# DUF2492 family protein: antibody Fv design notes

The target is a DUF2492 family protein from Candidatus Schmidhempelia bombi; the sequence may be one domain of it.

Target sequence: MSHELCLFLIFKYLTKRYKMTSIHGHEVIAMIQENHYQNDKELLEHMNQKFGEHAKFHTCSQSNLSAYELICFLQRRGKVVTTENNVLAINPQRICSH

Starting antibody Fv, heavy (H:) and light (L:) chains, each numbered sequentially as shown: VH: QVQLKESGPGLVAPSQSLSITCTVSGFSLTSFAVNWVRQPPGKGLEWLGMINFIGTTSYNSALKSRLSISKDNSKSQVFLKMNSLHTDDTARYYCARLTYGPSSYWGQGTTLTVSS VL: DIQMTQSPASLSASVGETVTITCRASGNIEGLVAWYQQKQGKSPQLLVYYNRFLADGVPSRFSGSGSGTQYSLKINSLQPEDFGSYYCQHYYGRPPTFGGGTKLEIK

Computed backbone of the complex, before any changes:
């Protein structure tokens, strides 16, 4: 009983901390506005450096995304495009004015 | 507060090499790219190259064979080197954090004169 | 590489007039253009980013427009502090080239 309760409480604490570290996709859009990324691998490396390899991301409609899944979502929604030289850019027709 | 400041030799003879240092403050070189831009007297802006947050470089195609950009993240310094100088390389040299958002940050620039 | 052809190279206008400076890109840049102002003896300052958004602190008399390969900076009701040089820059890819510049002289 007390052993299982102790493990349960530790698990609950760790789960809460992971949920508190979810990063909104707007932060990644800001990164692309502020830097040049030659491809999505370069952006992934920077996201891993900034937020950690196991970070989770969310948007208004999605949760619990990996860094790669967030990038794919932003590309699918037309918010992130690859230029003719494979540089990542924000699609200006899809940018919210804040 | 974001600041960039260029420091260079001022005067260099033709065929020699240029070395300019950009010292930054208010941001980390692991978070933002730094760009180099020059401006000959009375002329326009010319993008020279950049170094990004992980050390990847990109160069102006016409000058690529003569340019080298490097950095020291711990000293907050970015270095521009240019070989085989010609009098046409006389210009004001800027380092800048060119954001594609609502702000950009430029150093004051440093003048290089290449005298024959 | 994408080239930016800026025109006119120089322009004279009176205070209160409206002027337009243009840039033509050698390929479609999908609105990924910035405009800079450079006053005599000073570093360039961002005016417009993503074609149509004003940088922080820029007065509303400045506006960017255009699409595809043709882009313009418009300055309504010129003020004495507006004289200087103006540059476009694309950032649709590498290298992010500048236009040749426009020197604006106010009579």
């Amino acid at each position: 009983m007390s052993h299982e309760l102790c493990l349960f409480l530790i698990f609950k604490y760790l789960t809460k901390r992971y949920k508190m570290t979810s990063i909104h996709g707007h932060e990644v859009i800001a990164m692309i506005q502020e830097n040049h990324y030659q491809n999505d691998k370069e952006l992934l490396e920077h996201m891993n450096q900034k937020f950690g390899e196991h970070a989770k991301f969310h948007t208004c409609s999605q949760s619990n995304l990996s860094a790669y899944e967030l990038i794919c979502f932003l590309q699918r929604r037309g918010k992130v495009v690859t230029t003719e030289n494979n540089v990542l850019a924000i699609n200006p027709q899809r940018i919210c004015s804040h | 507060q974001v600041q960039l400041k260029e420091s260079g030799p001022g005067l260099v003879a033709p065929s020699q090499s240029l070395s300019i240092t950009c010292t930054v403050s208010g941001f980390s070189l692991t978070s933002f790219a730094v760009n180099w831009v020059r401006q000959p007297p009375g002329k326009g802006l010319e993008w020279l190259g950049m170094i990004n947050f992980i050390g990847t470089t990109s160069y102006n195609s016409a000058l690529k064979s003569r340019l080298s950009i490097s950095k020291d993240n711990s000293k907050s310094q970015v270095f521009l080197k240019m070989n085989s100088l010609h009098t046409d390389d006389t210009a004001r040299y800027y380092c800048a954090r060119l954001t594609y958002g609502p702000s950009s940050y430029w150093g004051q620039g440093t003048t290089l004169t290449v005298s024959s | 590489d994408i080239q930016m052809t800026q025109s006119p190279a120089s322009l004279s206008a009176s205070v209160g007039e409206t002027v337009t400076i243009t840039c033509r890109a050698s390929g479609n840049i999908e609105g990924l253009v910035a405009w800079y102002q450079q006053k005599q003896g000073k570093s360039p300052q961002l005016l417009v980013y993503y074609n149509r958004f004003l940088a922080d602190g820029v007065p509303s008399r400045f506006s960017g427009s255009g699409s595809g390969t043709q882009y313009s900076l418009k300055i309504n009701s010129l003020q004495p502090e507006d004289f200087g040089s103006y540059y476009c820059q694309h950032y649709y890819g590498r290298p992010p080239t500048f236009g040749g510049g426009t020197k604006l002289e106010i009579k």

Every structure and outcome below is a computed prediction, and none has been tested in the laboratory.

1. Design 1 makes one substitution in the starting design, the first incumbent: L:arginine 94 to leucine, in CDR-L3. It scores below the incumbent, which stays. L:Arg94 hydrogen-bonds through its side chain to the backbone of target His36 and packs against target Gln38. The model does not settle on a pose for the variant, so its new contacts cannot be read. A likely reason for the drop is that leucine's side chain cannot hydrogen-bond.

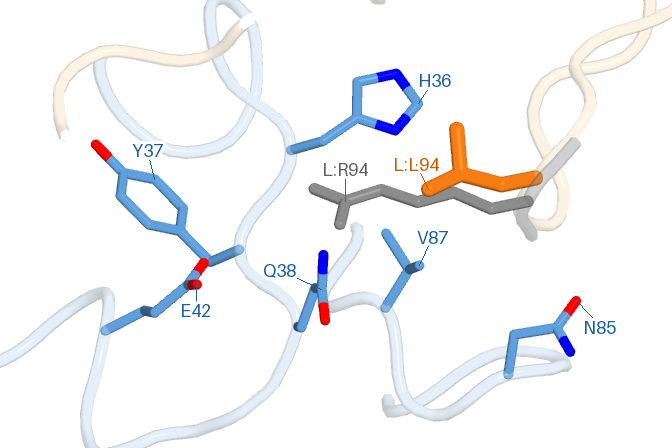
Close-up of L:arginine 94 to leucine, with the old side chain in gray, the new one in orange and target residues His36, Tyr37, Gln38, Glu42, Asn85 and Val87 in blue. In every panel, a dashed line is a polar contact in that particular model; some don't hold up in repeat predictions, and the text doesn't count them.

2. Design 2 carries L:tyrosine 91 to lysine, also in CDR-L3. The substitution is expected to hurt, and the incumbent is kept. L:Tyr91 makes only slight contact with target His36, so little direct contact is at stake. No reliable pose emerges for the lysine. Placing a long, charged chain here may be costly, but the contacts alone do not explain the result.

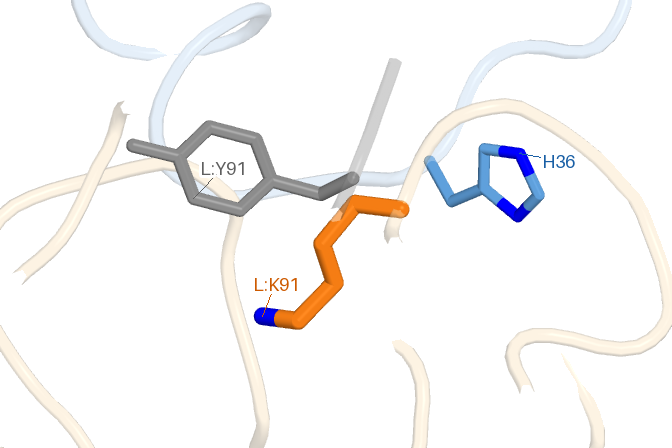
Close-up of L:tyrosine 91 to lysine near target His36.

3. Design 3 combines H:phenylalanine 32 to tyrosine (CDR-H1), H:isoleucine 54 to leucine (CDR-H2) and H:tyrosine 100 to arginine (CDR-H3). Predicted binding is weaker, so the incumbent remains. H:Phe32 packs against target Glu34, while H:Ile54 lightly touches target Glu45 and Gln49. H:Tyr100 shares a backbone-to-backbone hydrogen bond with target Gln33 and packs on target His36. The variant's placement is uncertain, and the three effects cannot be separated. Loss of the aromatic ring at H:100 is one possible cause.

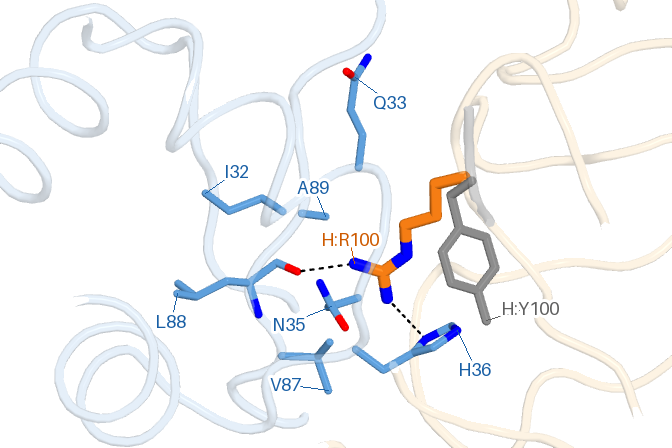
Close-up of H:tyrosine 100 to arginine, with target residues Ile32, Gln33, Asn35, His36, Val87, Leu88 and Ala89.

4. Design 4 brings together H:phenylalanine 32 to tyrosine, H:tyrosine 100 to arginine and L:arginine 94 to threonine. The calculation disfavors it, and the incumbent holds. The contacts at risk are H:Phe32 on target Glu34, H:Tyr100 at target Gln33 and His36, and L:Arg94 at target His36 and Gln38. Threonine is polar but much shorter than arginine, so it may not reach the same partners. With no dependable pose and three changes at once, the blame cannot be assigned.

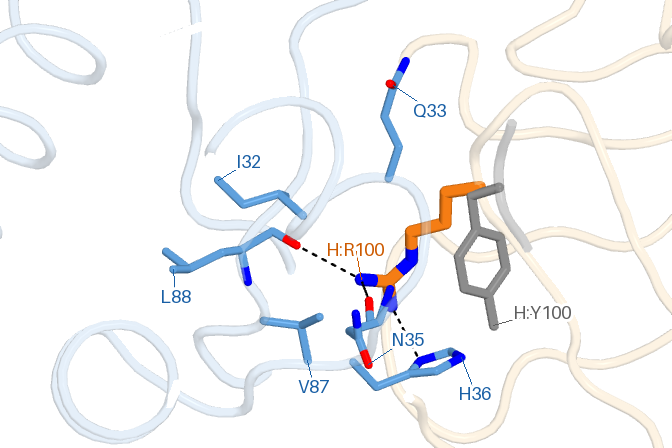
Close-up of H:tyrosine 100 to arginine, with target residues Ile32, Gln33, Asn35, His36, Val87 and Leu88.

5. Design 5 pairs H:isoleucine 54 to arginine with H:glycine 101 to glutamine. Computed binding goes down, leaving the incumbent in place. H:Ile54 sits lightly against target Glu45 and Gln49, and H:Gly101 just reaches target Gln33. Arginine might be expected to suit the acidic Glu45, yet any such attraction does not rescue the pair. Glutamine's added bulk at a glycine position may contribute, but the model gives no clear pose from which to judge.

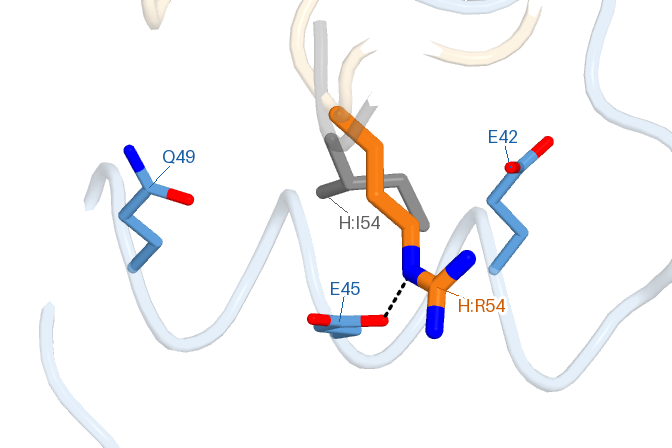
Close-up of H:isoleucine 54 to arginine, with target residues Glu42, Glu45 and Gln49.

6. Design 6 places tryptophan on both chains: H:phenylalanine 32 to tryptophan and L:tyrosine 92 to tryptophan. It scores far below the incumbent, which is retained. H:Phe32 packs on target Glu34 and L:Tyr92 on target Thr83. Both replacements stay aromatic but are larger, so excess bulk is a plausible problem. The variant's position is unresolved, and neither substitution can be singled out.

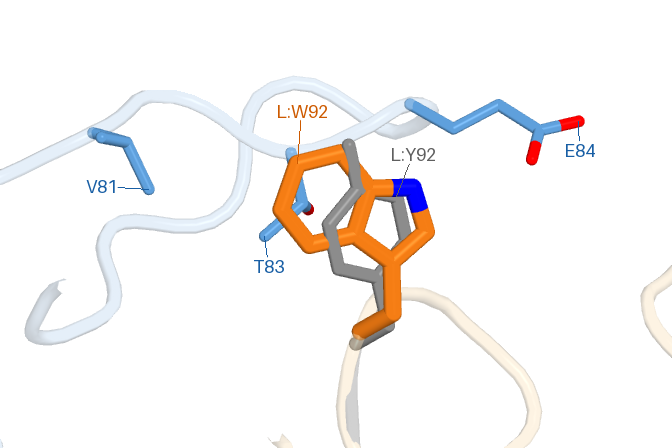
Close-up of L:tyrosine 92 to tryptophan, with target residues Val81, Thr83 and Glu84.

7. Design 7 joins H:phenylalanine 53 to leucine, in CDR-H2, with H:tyrosine 100 to lysine. Predicted binding is much weaker, and the incumbent does not change. H:Phe53 packs across target Asn35, Tyr37, Glu42 and His46, while H:Tyr100 meets target Gln33 and His36. Each substitution removes an aromatic ring from a contacting position, which may account for the size of the loss. The two contributions remain tangled, and no firm pose is available.

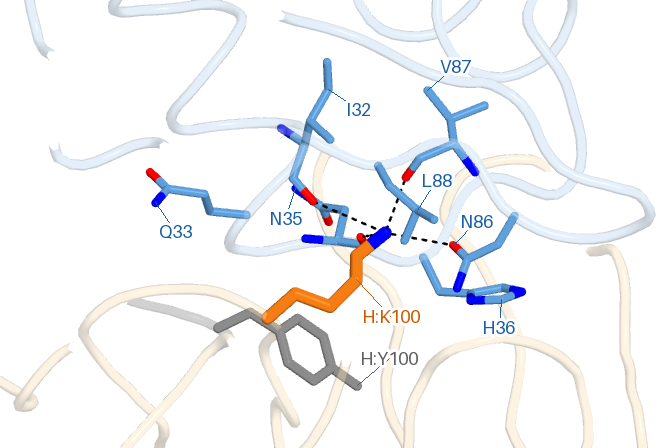
Close-up of H:tyrosine 100 to lysine, with target residues Ile32, Gln33, Asn35, His36, Asn86, Val87 and Leu88.

8. Design 8 tests L:leucine 32 to arginine in CDR-L1. It is expected to hurt binding, and the incumbent stands. L:Leu32 grazes target Ala89, a small nonpolar residue. Arginine brings size and positive charge to a spot where the neighbor offers no charge to pair with, a probable reason for the decline. Its actual contacts are unknown because the predicted pose is unreliable.

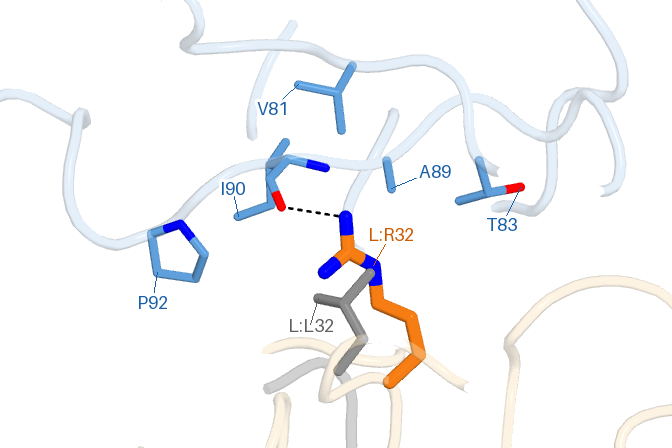
Close-up of L:leucine 32 to arginine, with target residues Val81, Thr83, Ala89, Ile90 and Pro92.

9. Design 9 applies H:serine 31 to aspartate, L:phenylalanine 53 to tyrosine and L:tyrosine 91 to serine. Predicted binding is stronger, and this design becomes the incumbent. H:Asp31 keeps the backbone hydrogen bond to target Asn35 that H:Ser31 makes. L:Tyr53 now packs on target Ile95, where L:Phe53 has no steady contact, while L:Ser91 gives up the slight touch on target His36. Elsewhere, L:Tyr92 gains packing on target Glu84 and L:Gly93 a backbone hydrogen bond to target Thr83, while H:Phe53 loses target Asn35. The added light-chain contacts may help, but the three substitutions are not separated.

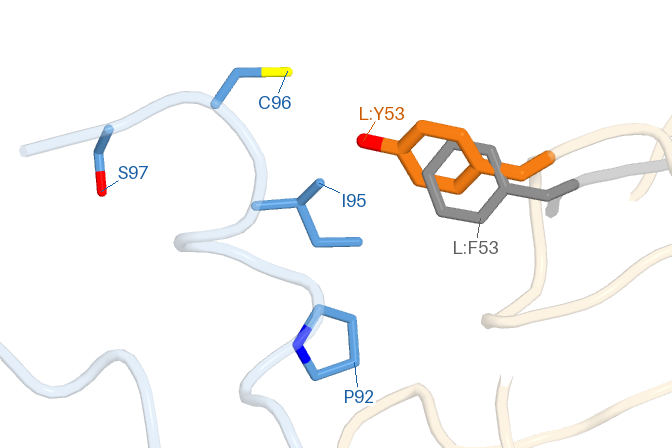
Close-up of L:phenylalanine 53 to tyrosine, with target residues Pro92, Ile95, Cys96 and Ser97.

10. Design 10 changes H:phenylalanine 53 to isoleucine, L:tyrosine 50 to phenylalanine and L:tyrosine 53 to leucine. The calculation strongly disfavors the set, and design 9 remains the incumbent. H:Phe53 packs on target Tyr37, Glu42 and His46. L:Tyr50 hydrogen-bonds to target Gln33 and packs on Pro92 and Ile95, and L:Tyr53 also covers Ile95. Phenylalanine cannot replace the side-chain hydrogen bond of L:Tyr50, one likely part of the loss. The variant has no trustworthy pose, so the shares stay unknown.

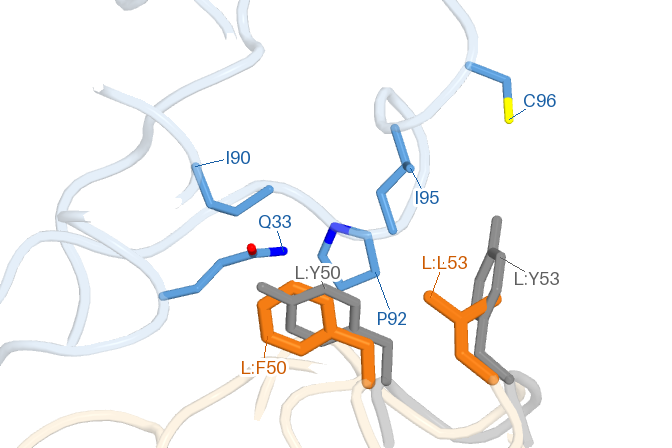
Close-up of L:tyrosine 50 to phenylalanine and L:tyrosine 53 to leucine, the variant laid onto the earlier design's pose, with target residues Gln33, Ile90, Pro92, Ile95 and Cys96.

11. Design 11 has a single substitution, H:leucine 98 to threonine, in CDR-H3. It scores above the incumbent and takes its place. H:Leu98 only brushes target Glu34, and H:Thr98 has no steady target contact. Changes appear elsewhere: the side chains of H:Asn52 and H:Thr99 gain hydrogen bonds to the backbones of target His36 and Gln33, and L:Tyr50 packs on Gln33. In exchange, backbone hydrogen bonds disappear from H:Thr30 to target His46, H:Ala33 to Asn35 and H:Tyr100 to Gln33. The benefit may be indirect, since threonine itself gains no contact.

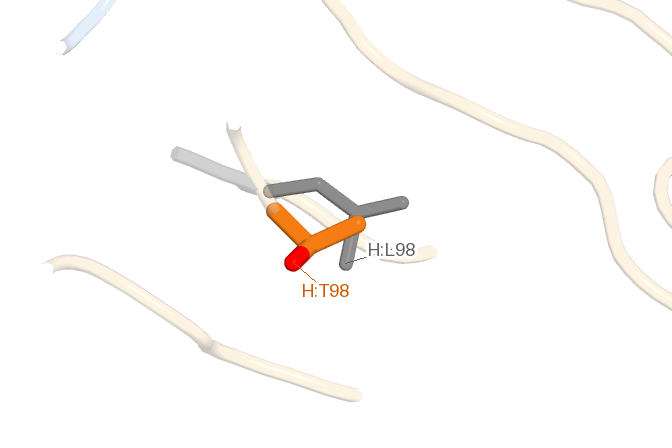
Close-up of H:leucine 98 to threonine, with no target residue close enough to be drawn.

12. Design 12 substitutes H:isoleucine 54 to leucine alone. Computed binding is essentially unchanged, so design 11 stays as the incumbent. H:Ile54 packs on target Glu45, whereas H:Leu54 packs on both Glu42 and Glu45. The two side chains are similar in size and equally nonpolar, which probably explains the near tie; the additional contact brings no visible gain.

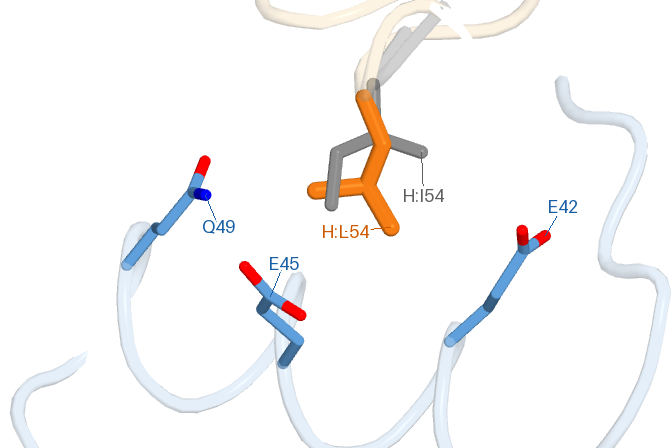
Close-up of H:isoleucine 54 to leucine, with target residues Glu42, Glu45 and Gln49.

13. Design 13 introduces H:proline 102 to isoleucine, L:leucine 32 to isoleucine and L:tyrosine 50 to threonine. It falls far below the incumbent, which is unchanged. H:Pro102 packs on target Gln33, L:Leu32 on Ala89 and Pro92, and L:Tyr50 on Gln33, Ile90, Pro92 and Ile95. Threonine is much smaller than tyrosine and has no ring, so it probably cannot cover that broad patch. The other two substitutions may matter as well, and the uncertain pose does not help to divide the loss.

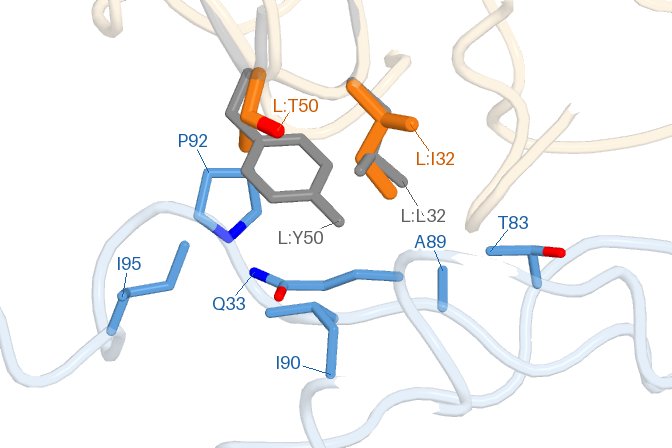
Close-up of L:leucine 32 to isoleucine and L:tyrosine 50 to threonine, the variant laid onto the earlier design's pose, with target residues Gln33, Thr83, Ala89, Ile90, Pro92 and Ile95.

14. Design 14 couples H:phenylalanine 32 to tyrosine with H:threonine 99 to glycine. The pair is favored by the calculation and becomes the incumbent. H:Tyr32 keeps the packing on target Glu34 that H:Phe32 provides. H:Thr99 gives up its side-chain hydrogen bond to the backbone of target Gln33 and its packing on Gln33 and Glu34; H:Gly99 makes only light contact with Ile32, Gln33, Glu34 and Asn35. These contacts do not explain the gain, and the credit cannot be divided.

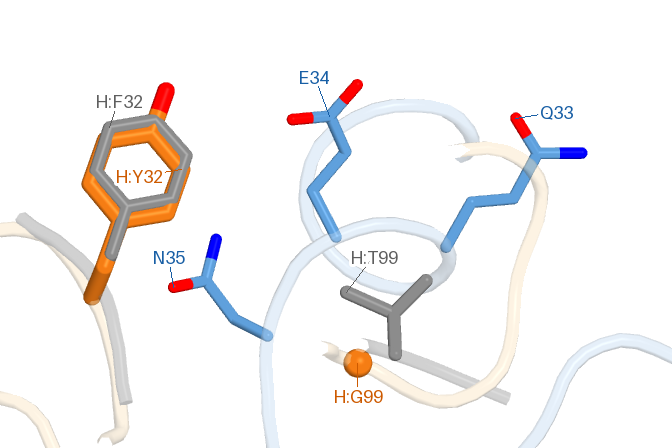
Close-up of H:threonine 99 to glycine and H:phenylalanine 32 to tyrosine, with target residues Gln33, Glu34 and Asn35.

15. Design 15 makes H:tyrosine 100 to arginine on its own. Predicted binding is far weaker, and design 14 remains the incumbent. H:Tyr100 touches target Gln33 only lightly, while H:Arg100 forms a backbone-to-backbone hydrogen bond with it. H:Thr30 also gains a backbone hydrogen bond to target His46. Against this, L:Leu32 loses its packing on Ala89 and L:Tyr50 its packing on Gln33. Swapping an aromatic side chain for a charged one may disturb the light-chain contacts, and the new hydrogen bonds do not compensate.

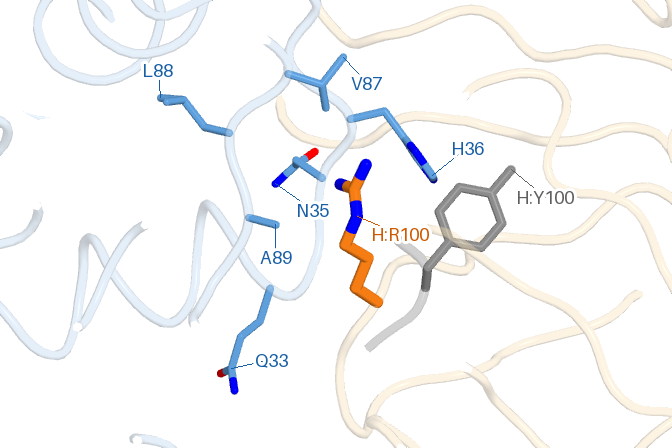
Close-up of H:tyrosine 100 to arginine, with target residues Gln33, Asn35, His36, Val87, Leu88 and Ala89.

Design 14 is the overall best, and its predicted binding is far stronger than that of the starting design. Its predicted interface is confident.

Final design: VH: QVQLKESGPGLVAPSQSLSITCTVSGFSLTDYAVNWVRQPPGKGLEWLGMINFIGTTSYNSALKSRLSISKDNSKSQVFLKMNSLHTDDTARYYCARTGYGPSSYWGQGTTLTVSS VL: DIQMTQSPASLSASVGETVTITCRASGNIEGLVAWYQQKQGKSPQLLVYYNRYLADGVPSRFSGSGSGTQYSLKINSLQPEDFGSYYCQHSYGRPPTFGGGTKLEIK

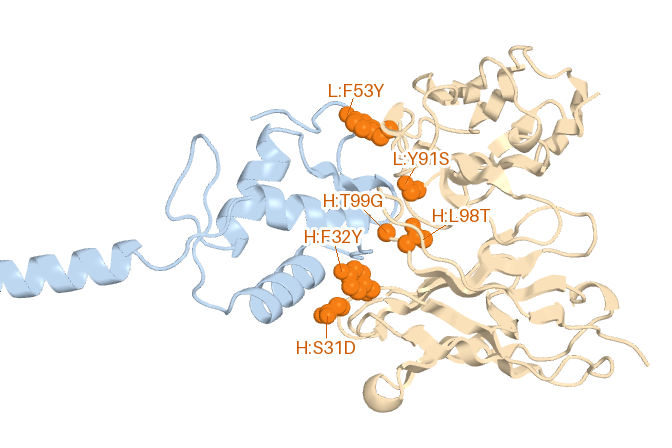
The whole final complex, with the target in pale blue, the binder in pale orange and the side chains that differ from the start as orange spheres.

What this target wants from a binder, as far as the predictions go, is a mostly nonpolar and aromatic surface with a few well-placed polar groups. On the light chain, they favor tyrosine at L:50 and L:53 to cover target Pro92 and Ile95, leucine at L:32 against Ala89 and Pro92, and tyrosine at L:92 beside Thr83 and Glu84. Arginine at L:94 is worth keeping for its polar contact with Gln38; leucine there scores worse on its own.

On the heavy chain, the predictions favor phenylalanine at H:53 against target Tyr37, Glu42 and His46, although its replacements are tried only in combinations. H:Asn52 hydrogen-bonds to Glu42 and the His36 backbone, and H:Arg97 forms a salt bridge with Glu34; neither is varied here. A medium-sized nonpolar residue suits H:54, where isoleucine and leucine are nearly equal. Threonine at H:98 is favored over leucine even without a steady contact of its own.

The clearest thing to avoid is arginine at H:100, which is disfavored alone as well as in company. Lysine there, tryptophan at H:32 and L:92, and smaller side chains at L:50 all belong to losing combinations, so the case against each is weaker. Tyrosine at H:32 appears in both losing and winning combinations, and its own effect remains open.